The target is a DUF6979 family protein from Alteromonadales.

Target sequence: MRGDMLGISLNDWLEGTIAKVKNNEPWNKAWLNTYKDLGGQSLESGKKSCPKNAARVLYQNGRITGYDENYKAVSFQEVIENDSVNGVYALMAIDELKQNNSIALSSLVKAVHCKFDKQFGSAPNSDQGAIKLTFKLWHLNKIVQQ

Starting binder: MSELDKKKKELKAELEELFEKITKHGVKLPPEMLKEFNRLMAIETKFEIPQFRKKRVKQLKKLVKKMEKFLKEVESQ

This is the structural model for those sequences.
């Protein structure tokens, strides 16, 4: 399904996580607990760090529509220094999608990795979960355009 | 495990303990503090560029101090 990730609705996963965090639950716990609430059957899938961290970075920097989070203009350098490769990948994926809304996921992954390598050198690992989450949120119209 | 990785693990454990103590008083973290907590607790060594690992330890230490101060305020109510 277009709106599913790891077997559950991505929109519901994101919304449930944010609701729990607004009620003072830590992001990591809220992410897994929402996965379970939605009938997620794989603890390995519910604990995957790449989509979880990407979602947090997007939310915390105002990239998710429908919430009061202020849009923060952050550079890739600021995110890599203060956060994570997952966060940089998510933000780079948005830039690529803005330029080519029709890009296939496999091409998006390649483009983001190439962009990261040019600016920062080789990534510590090949992260597809952060890019995939961002791709799916983009096509669900959950990503702020500016 | 490197010395920086051991220190990071210790600081994260301390942050979780502080979080639990604060929440046992029925008090929520200030939104900005919760954002910082969620950011720093989420960062794993394998998703960091190695040159920023010392900076991460410093950020974790600073957050520990902020949460300790907040806990004292909560305890003095």

All structures and binding effects here are computed, and would need experiments to confirm them.

We begin with the starting binder as our reference and make two swaps, p.Ile49Phe and p.Arg56Tyr. The variant is a far poorer predicted binder. In the reference, loop residue Ile49 rests against target Ile80, while Arg56, in helix 3, hydrogen-bonds to the backbone of target Glu81. The model cannot place the variant reliably, so we cannot see which swap does the harm.

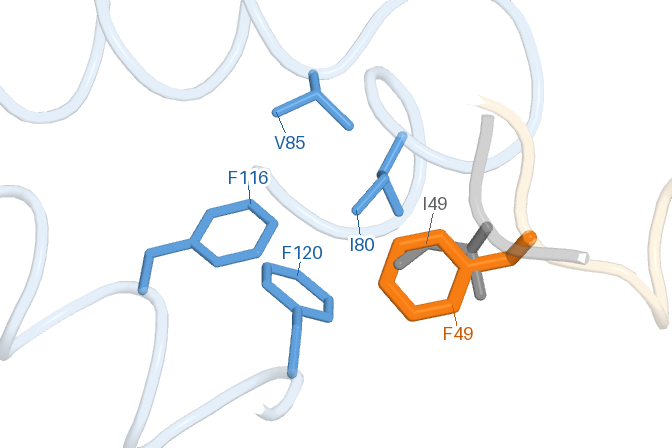
Here is p.Ile49Phe, old side chain gray and new one orange, with target Ile80, Val85, Phe116 and Phe120 in blue. Throughout, dashed lines are the polar contacts of just the one model drawn; only those that persist from model to model count as bonds in the text.

Next come p.Phe19Tyr, p.Lys28Asp and p.Lys35His, which are predicted to weaken binding sharply. Originally, Phe19 in helix 1 lies against target Asn24 and Pro26, while the lysines hydrogen-bond to target Asn23 and Gln60. The altered polarity and charge may disturb these contacts, but again no dependable complex emerges.

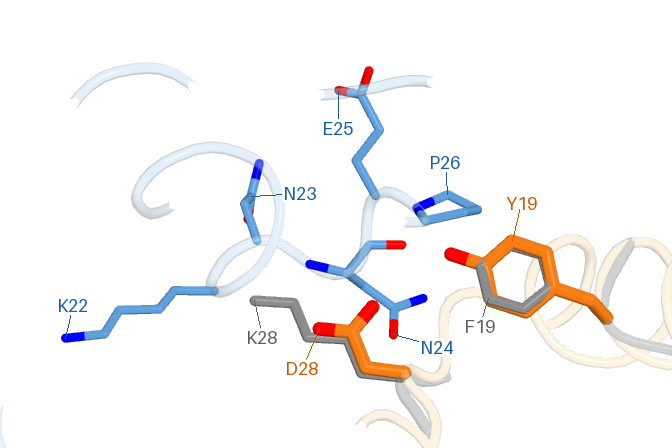
The swaps p.Phe19Tyr and p.Lys28Asp are overlaid on the reference pose, beside target Lys22 through Pro26.

With p.Lys28Phe, p.Ile43Thr and p.Lys46Ser, all in loops, the variant comes out ahead in the prediction. Phe28 gives up lysine's hydrogen bond but lies against target Asn23 and Asn24, whose flat amides may suit a ring. Thr43 loses isoleucine's contact with target Asp83, and position 46 stays peripheral. No swap earns the credit alone, and all three enter the new reference.

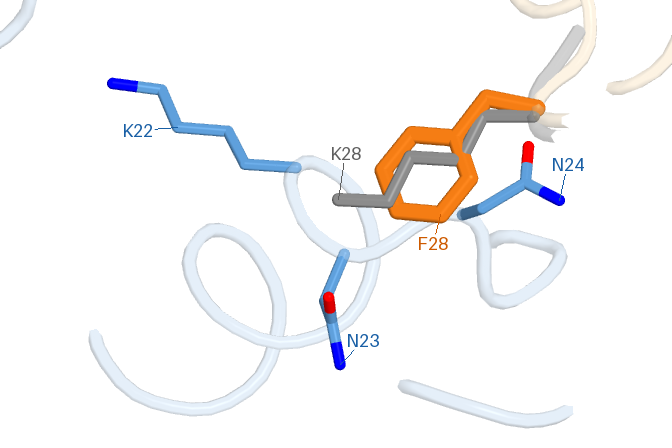
We see p.Lys28Phe beside target Lys22, Asn23 and Asn24.

Now take p.Ile49Val, p.Lys55Glu and p.Gln59Met, together predicted to diminish binding. Val49 still meets target Ile80. In helix 3, however, Glu55 loses lysine's salt bridge to target Glu81 and hydrogen bond to target Asn82, and Met59 merely leans on that asparagine where glutamine hydrogen-bonded. Those polar losses are a plausible cause.

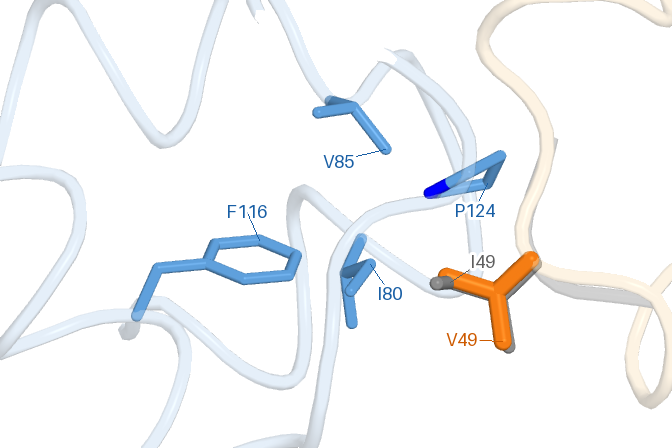
This is p.Ile49Val, with target Ile80, Val85 and Phe116.

The variant carrying p.Glu44Gln and p.Arg56Asn is less likely to bind, by the model. Loop residue 44 loses its hydrogen bond to target Ser49. Arg56 hydrogen-bonds along the target backbone from Ile80 to Asp83, whereas asparagine, probably too short, finds no lasting partner.

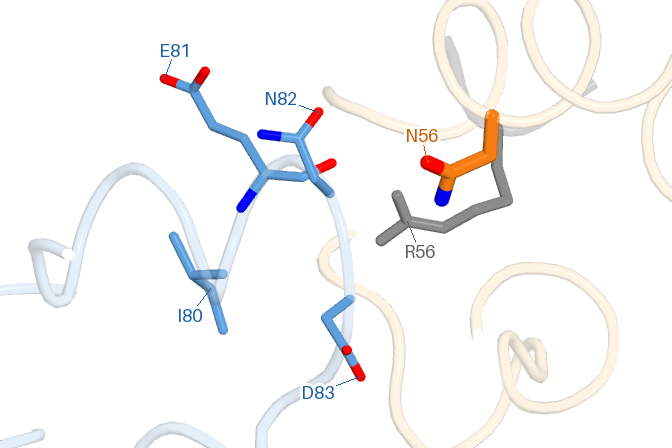
Here p.Arg56Asn faces target Ile80 through Asp83.

What about p.Phe28Leu with p.Glu44Tyr? This pair falls far behind in the prediction. It removes the ring lying on target Asn23 and Asn24 and the carboxylate bonded to target Ser49. The variant's placement is too uncertain to tell us what replaces them.

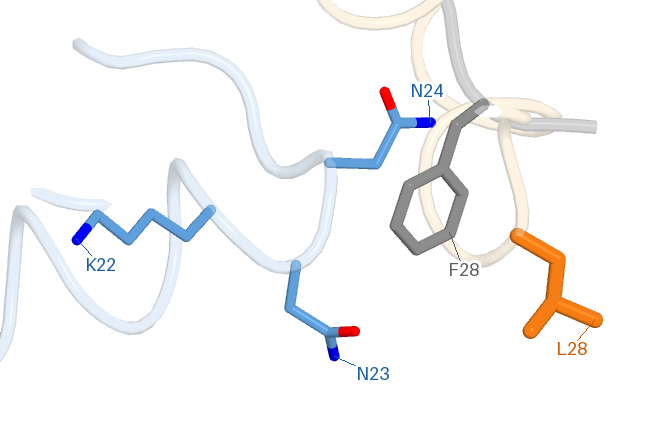
The swap p.Phe28Leu is overlaid on the reference pose, near target Lys22, Asn23 and Asn24.

Combining p.Met41Tyr, p.Phe47Asp and p.Ile49Leu leaves predicted binding about level. Loop residue Phe47 nestles against target Ser49, Cys50 and Asn86; aspartate instead hydrogen-bonds to target Asn53 and Ser84 through Asn86. Leu49 extends beyond target Ile80 to Val85 and Phe116, while position 41 still only grazes target Asn28. The cost of burying a charge may offset the gains, and we keep the reference.

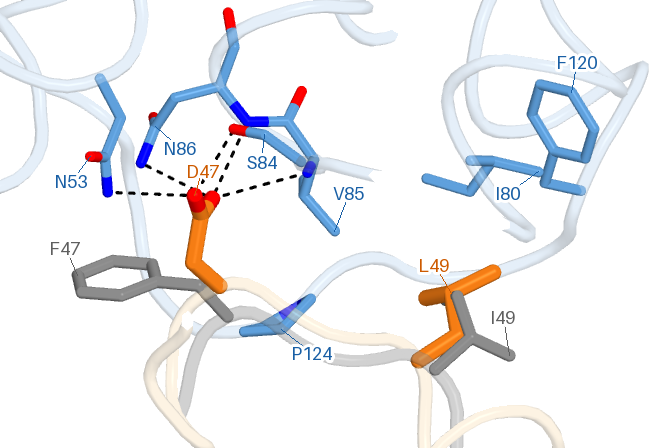
We see p.Phe47Asp and p.Ile49Leu among target Asn53, Ile80, Ser84, Val85 and Asn86.

Pair p.Ile49Leu with p.Phe52Lys, and we get a much poorer predicted binder. Leucine keeps isoleucine's contact with target Ile80. But Phe52, in helix 3, covers target Ile80 and Glu81, and lysine retains only the latter. Since the previous variant tolerates Leu49, suspicion falls on losing the ring.

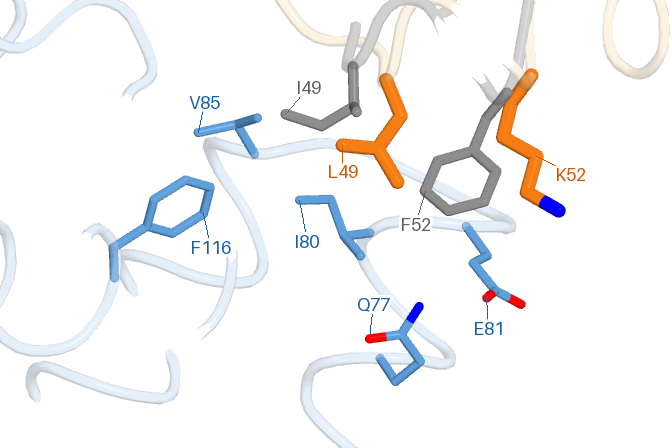
Here are p.Phe52Lys and p.Ile49Leu, with target Ile80, Glu81 and Phe116.

The swaps p.Arg39Gly, p.Glu44Met and p.Phe47Leu are predicted to diminish binding greatly. Glycine loses arginine's hydrogen bond to the backbone of target Asn82, and may also loosen helix 2. Met44 drops the bond to target Ser49, and Leu47 only brushes target Val85 and Asn86, abandoning the ring's contacts with target Ser49 and Cys50. Any of these could matter.

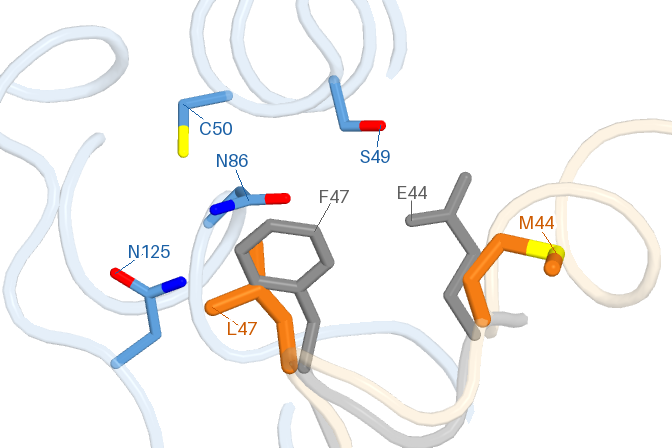
This view shows p.Phe47Leu and p.Glu44Met near target Ser49, Cys50, Asn86 and Asn125.

With p.Leu29Gln, p.Lys35Thr and p.Phe37Met, the variant comes out behind in the prediction. Loop residue 29 loses its backbone hydrogen bond to target Asn24. In helix 2, Thr35 keeps the backbone bond to target Gln60 but, being uncharged, forfeits the salt bridge to target Glu69. Met37 sits on target Pro26 as phenylalanine does, so the lost polar contacts may be responsible.

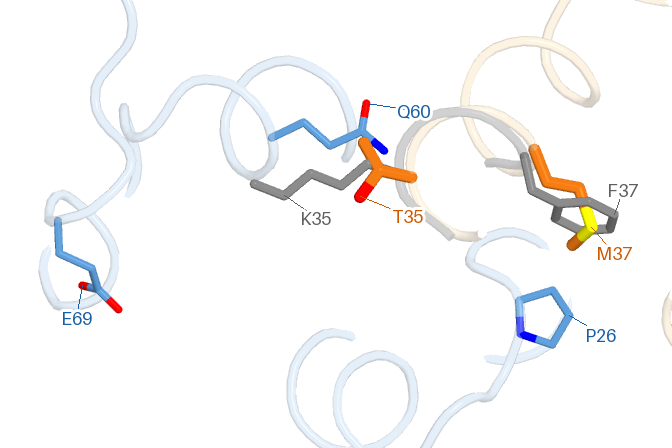
Here p.Lys35Thr and p.Phe37Met appear with target Pro26, Gln60 and Glu69.

Now consider p.Leu29Tyr and p.Lys55Glu, which make the design far less likely to bind, by the model. Glu55 again loses hold of target Glu81 and Asn82, presumably repelled by the like charge. Tyr29 touches target Asn24 without the former backbone bond, and binder Phe19 and Phe28 both lose that asparagine, suggesting crowding.

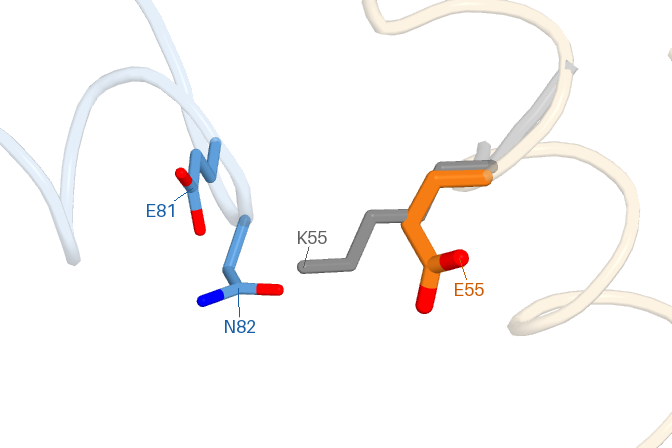
We see p.Lys55Glu opposite target Glu81 and Asn82.

Adding hydroxyls through p.Phe28Tyr and p.Phe52Tyr makes little difference to predicted binding. Both rings keep their contacts, while Tyr28 gains a hydrogen bond to target Asn23 and Tyr52 to target Gln77. Perhaps these simply replace bonds to water. The reference stands.

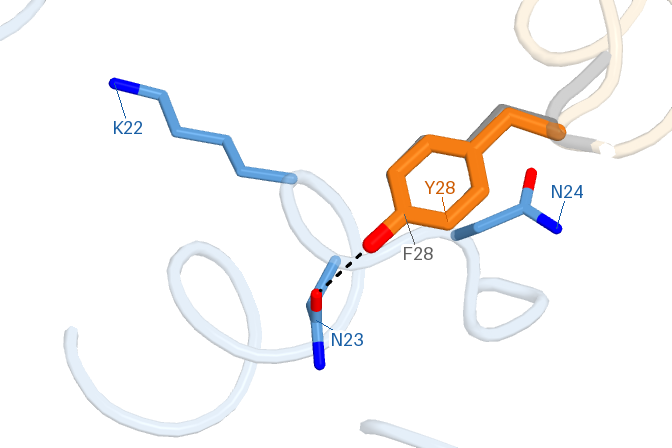
This is p.Phe28Tyr, beside target Lys22, Asn23 and Asn24.

Together, p.Leu34Ile and p.Phe52Lys are predicted to weaken binding severely. Position 34, in helix 2, stays at the fringe near target Val21 and Asn24. Lys52 forms a salt bridge with target Glu81, but binder Lys55 loses its own, and the ring's contact with target Ile80 disappears again. Charge seems a poor substitute for that hydrophobic cover.

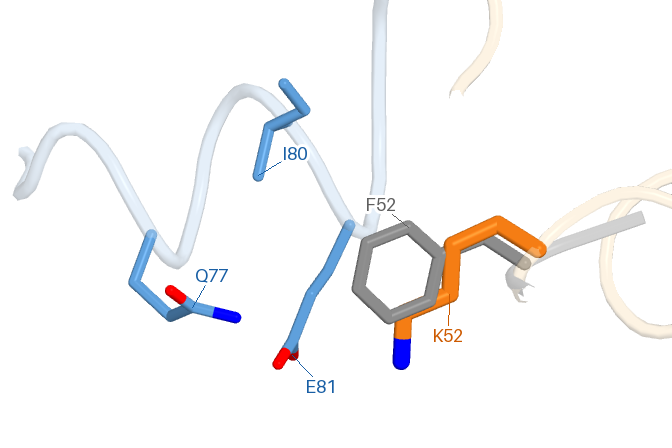
Here p.Phe52Lys sits by target Gln77, Ile80 and Glu81.

The pair p.Leu34Met and p.Ile49Leu is predicted to boost binding. Flexible Met34 settles against target Asn24, which leucine only skims. Leu49 keeps target Ile80 and adds Phe116 and Phe120, and binder Met41 gains a backbone hydrogen bond to target Asn28. A snugger fit is the likely reason, though we cannot divide the credit. This becomes the reference.

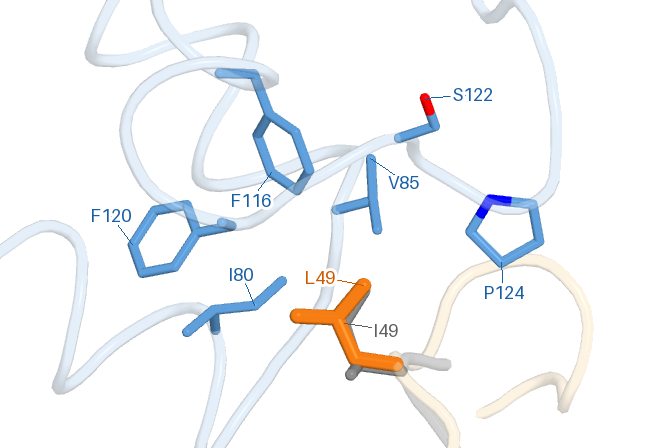
We see p.Ile49Leu among target Ile80, Val85, Phe116 and Phe120.

With p.Phe47Glu and p.Glu48Ile, the prediction is roughly a tie, so neither is kept. Glu47 preserves the backbone pairing with target Val85 and trades the ring's contacts for hydrogen bonds to target Ser49, Asn53 and Asn86. Position 48 remains marginal. Meanwhile binder Glu44 loses its bond to target Ser49 and Leu49 leaves target Phe120, possibly cancelling the gains.

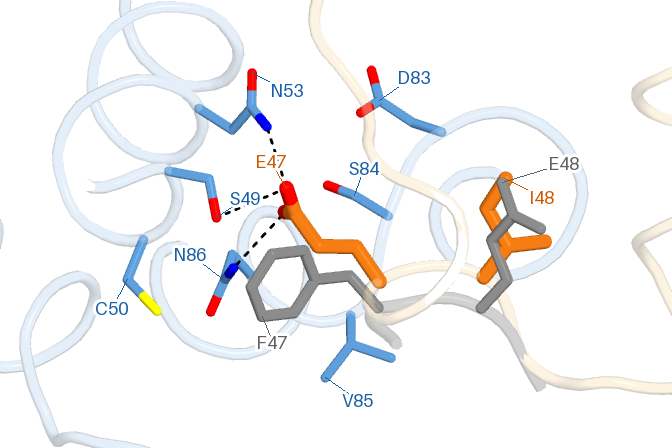
Here are p.Phe47Glu and p.Glu48Ile, with target Ser49, Asn53, Asp83, Val85 and Asn86.

In helix 3, p.Lys69Glu and p.Ser76Ala leave predicted binding essentially unchanged. Neither binder position engages the target before or after, and the reference holds.

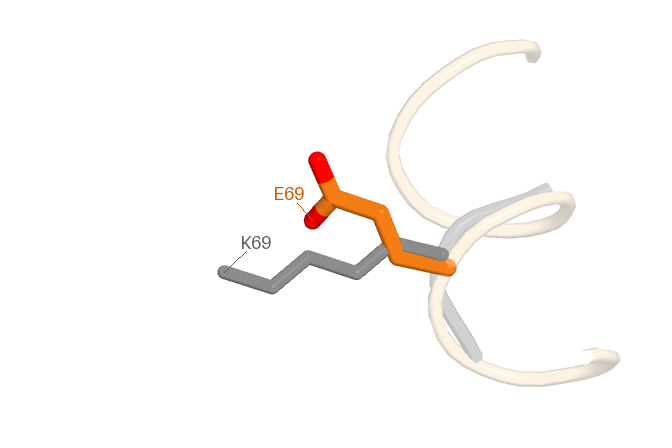
The swap p.Lys69Glu has no target residue near enough to draw.

So the best design carries p.Lys28Phe, p.Leu34Met, p.Ile43Thr, p.Lys46Ser and p.Ile49Leu. It is a far better predicted binder than the start, with a confidently modelled interface.

Final binder: MSELDKKKKELKAELEELFEKITKHGVFLPPEMMKEFNRLMATETSFELPQFRKKRVKQLKKLVKKMEKFLKEVESQ

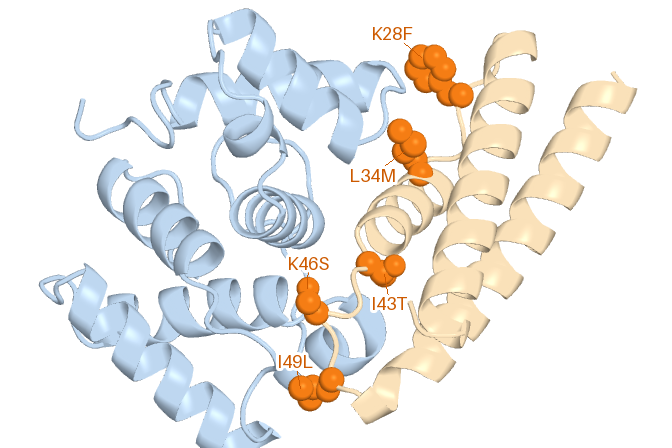
The whole complex shows the target in pale blue, the binder in pale orange and the swapped side chains as orange spheres.

What does this target want? Remembering that the swaps come in groups, the predictions favor hydrophobic cover around target Ile80: leucine at binder position 49, reaching target Phe116 and Phe120, and an aromatic ring at 52. Along target Glu81 to Asp83, they favor long hydrogen-bond donors, mostly positive, namely binder Arg39, Lys55, Arg56 and Gln59.

Around target Asn23 to Pro26, the favored binder offers rings at 19, 28 and 37, with Leu29 and Met34. Binder Lys35 pairs with target Glu69, and Glu44 with target Ser49. Binder position 47 accepts phenylalanine or a hydrogen-bonding acid, its backbone paired with target Val85.

The predictions argue against combinations with lysine at 52, glutamate at 55 or leucine at 47, and those replacing Leu29, Glu44 or Arg56. Extra hydrogen bonds alone do not guarantee a predicted gain.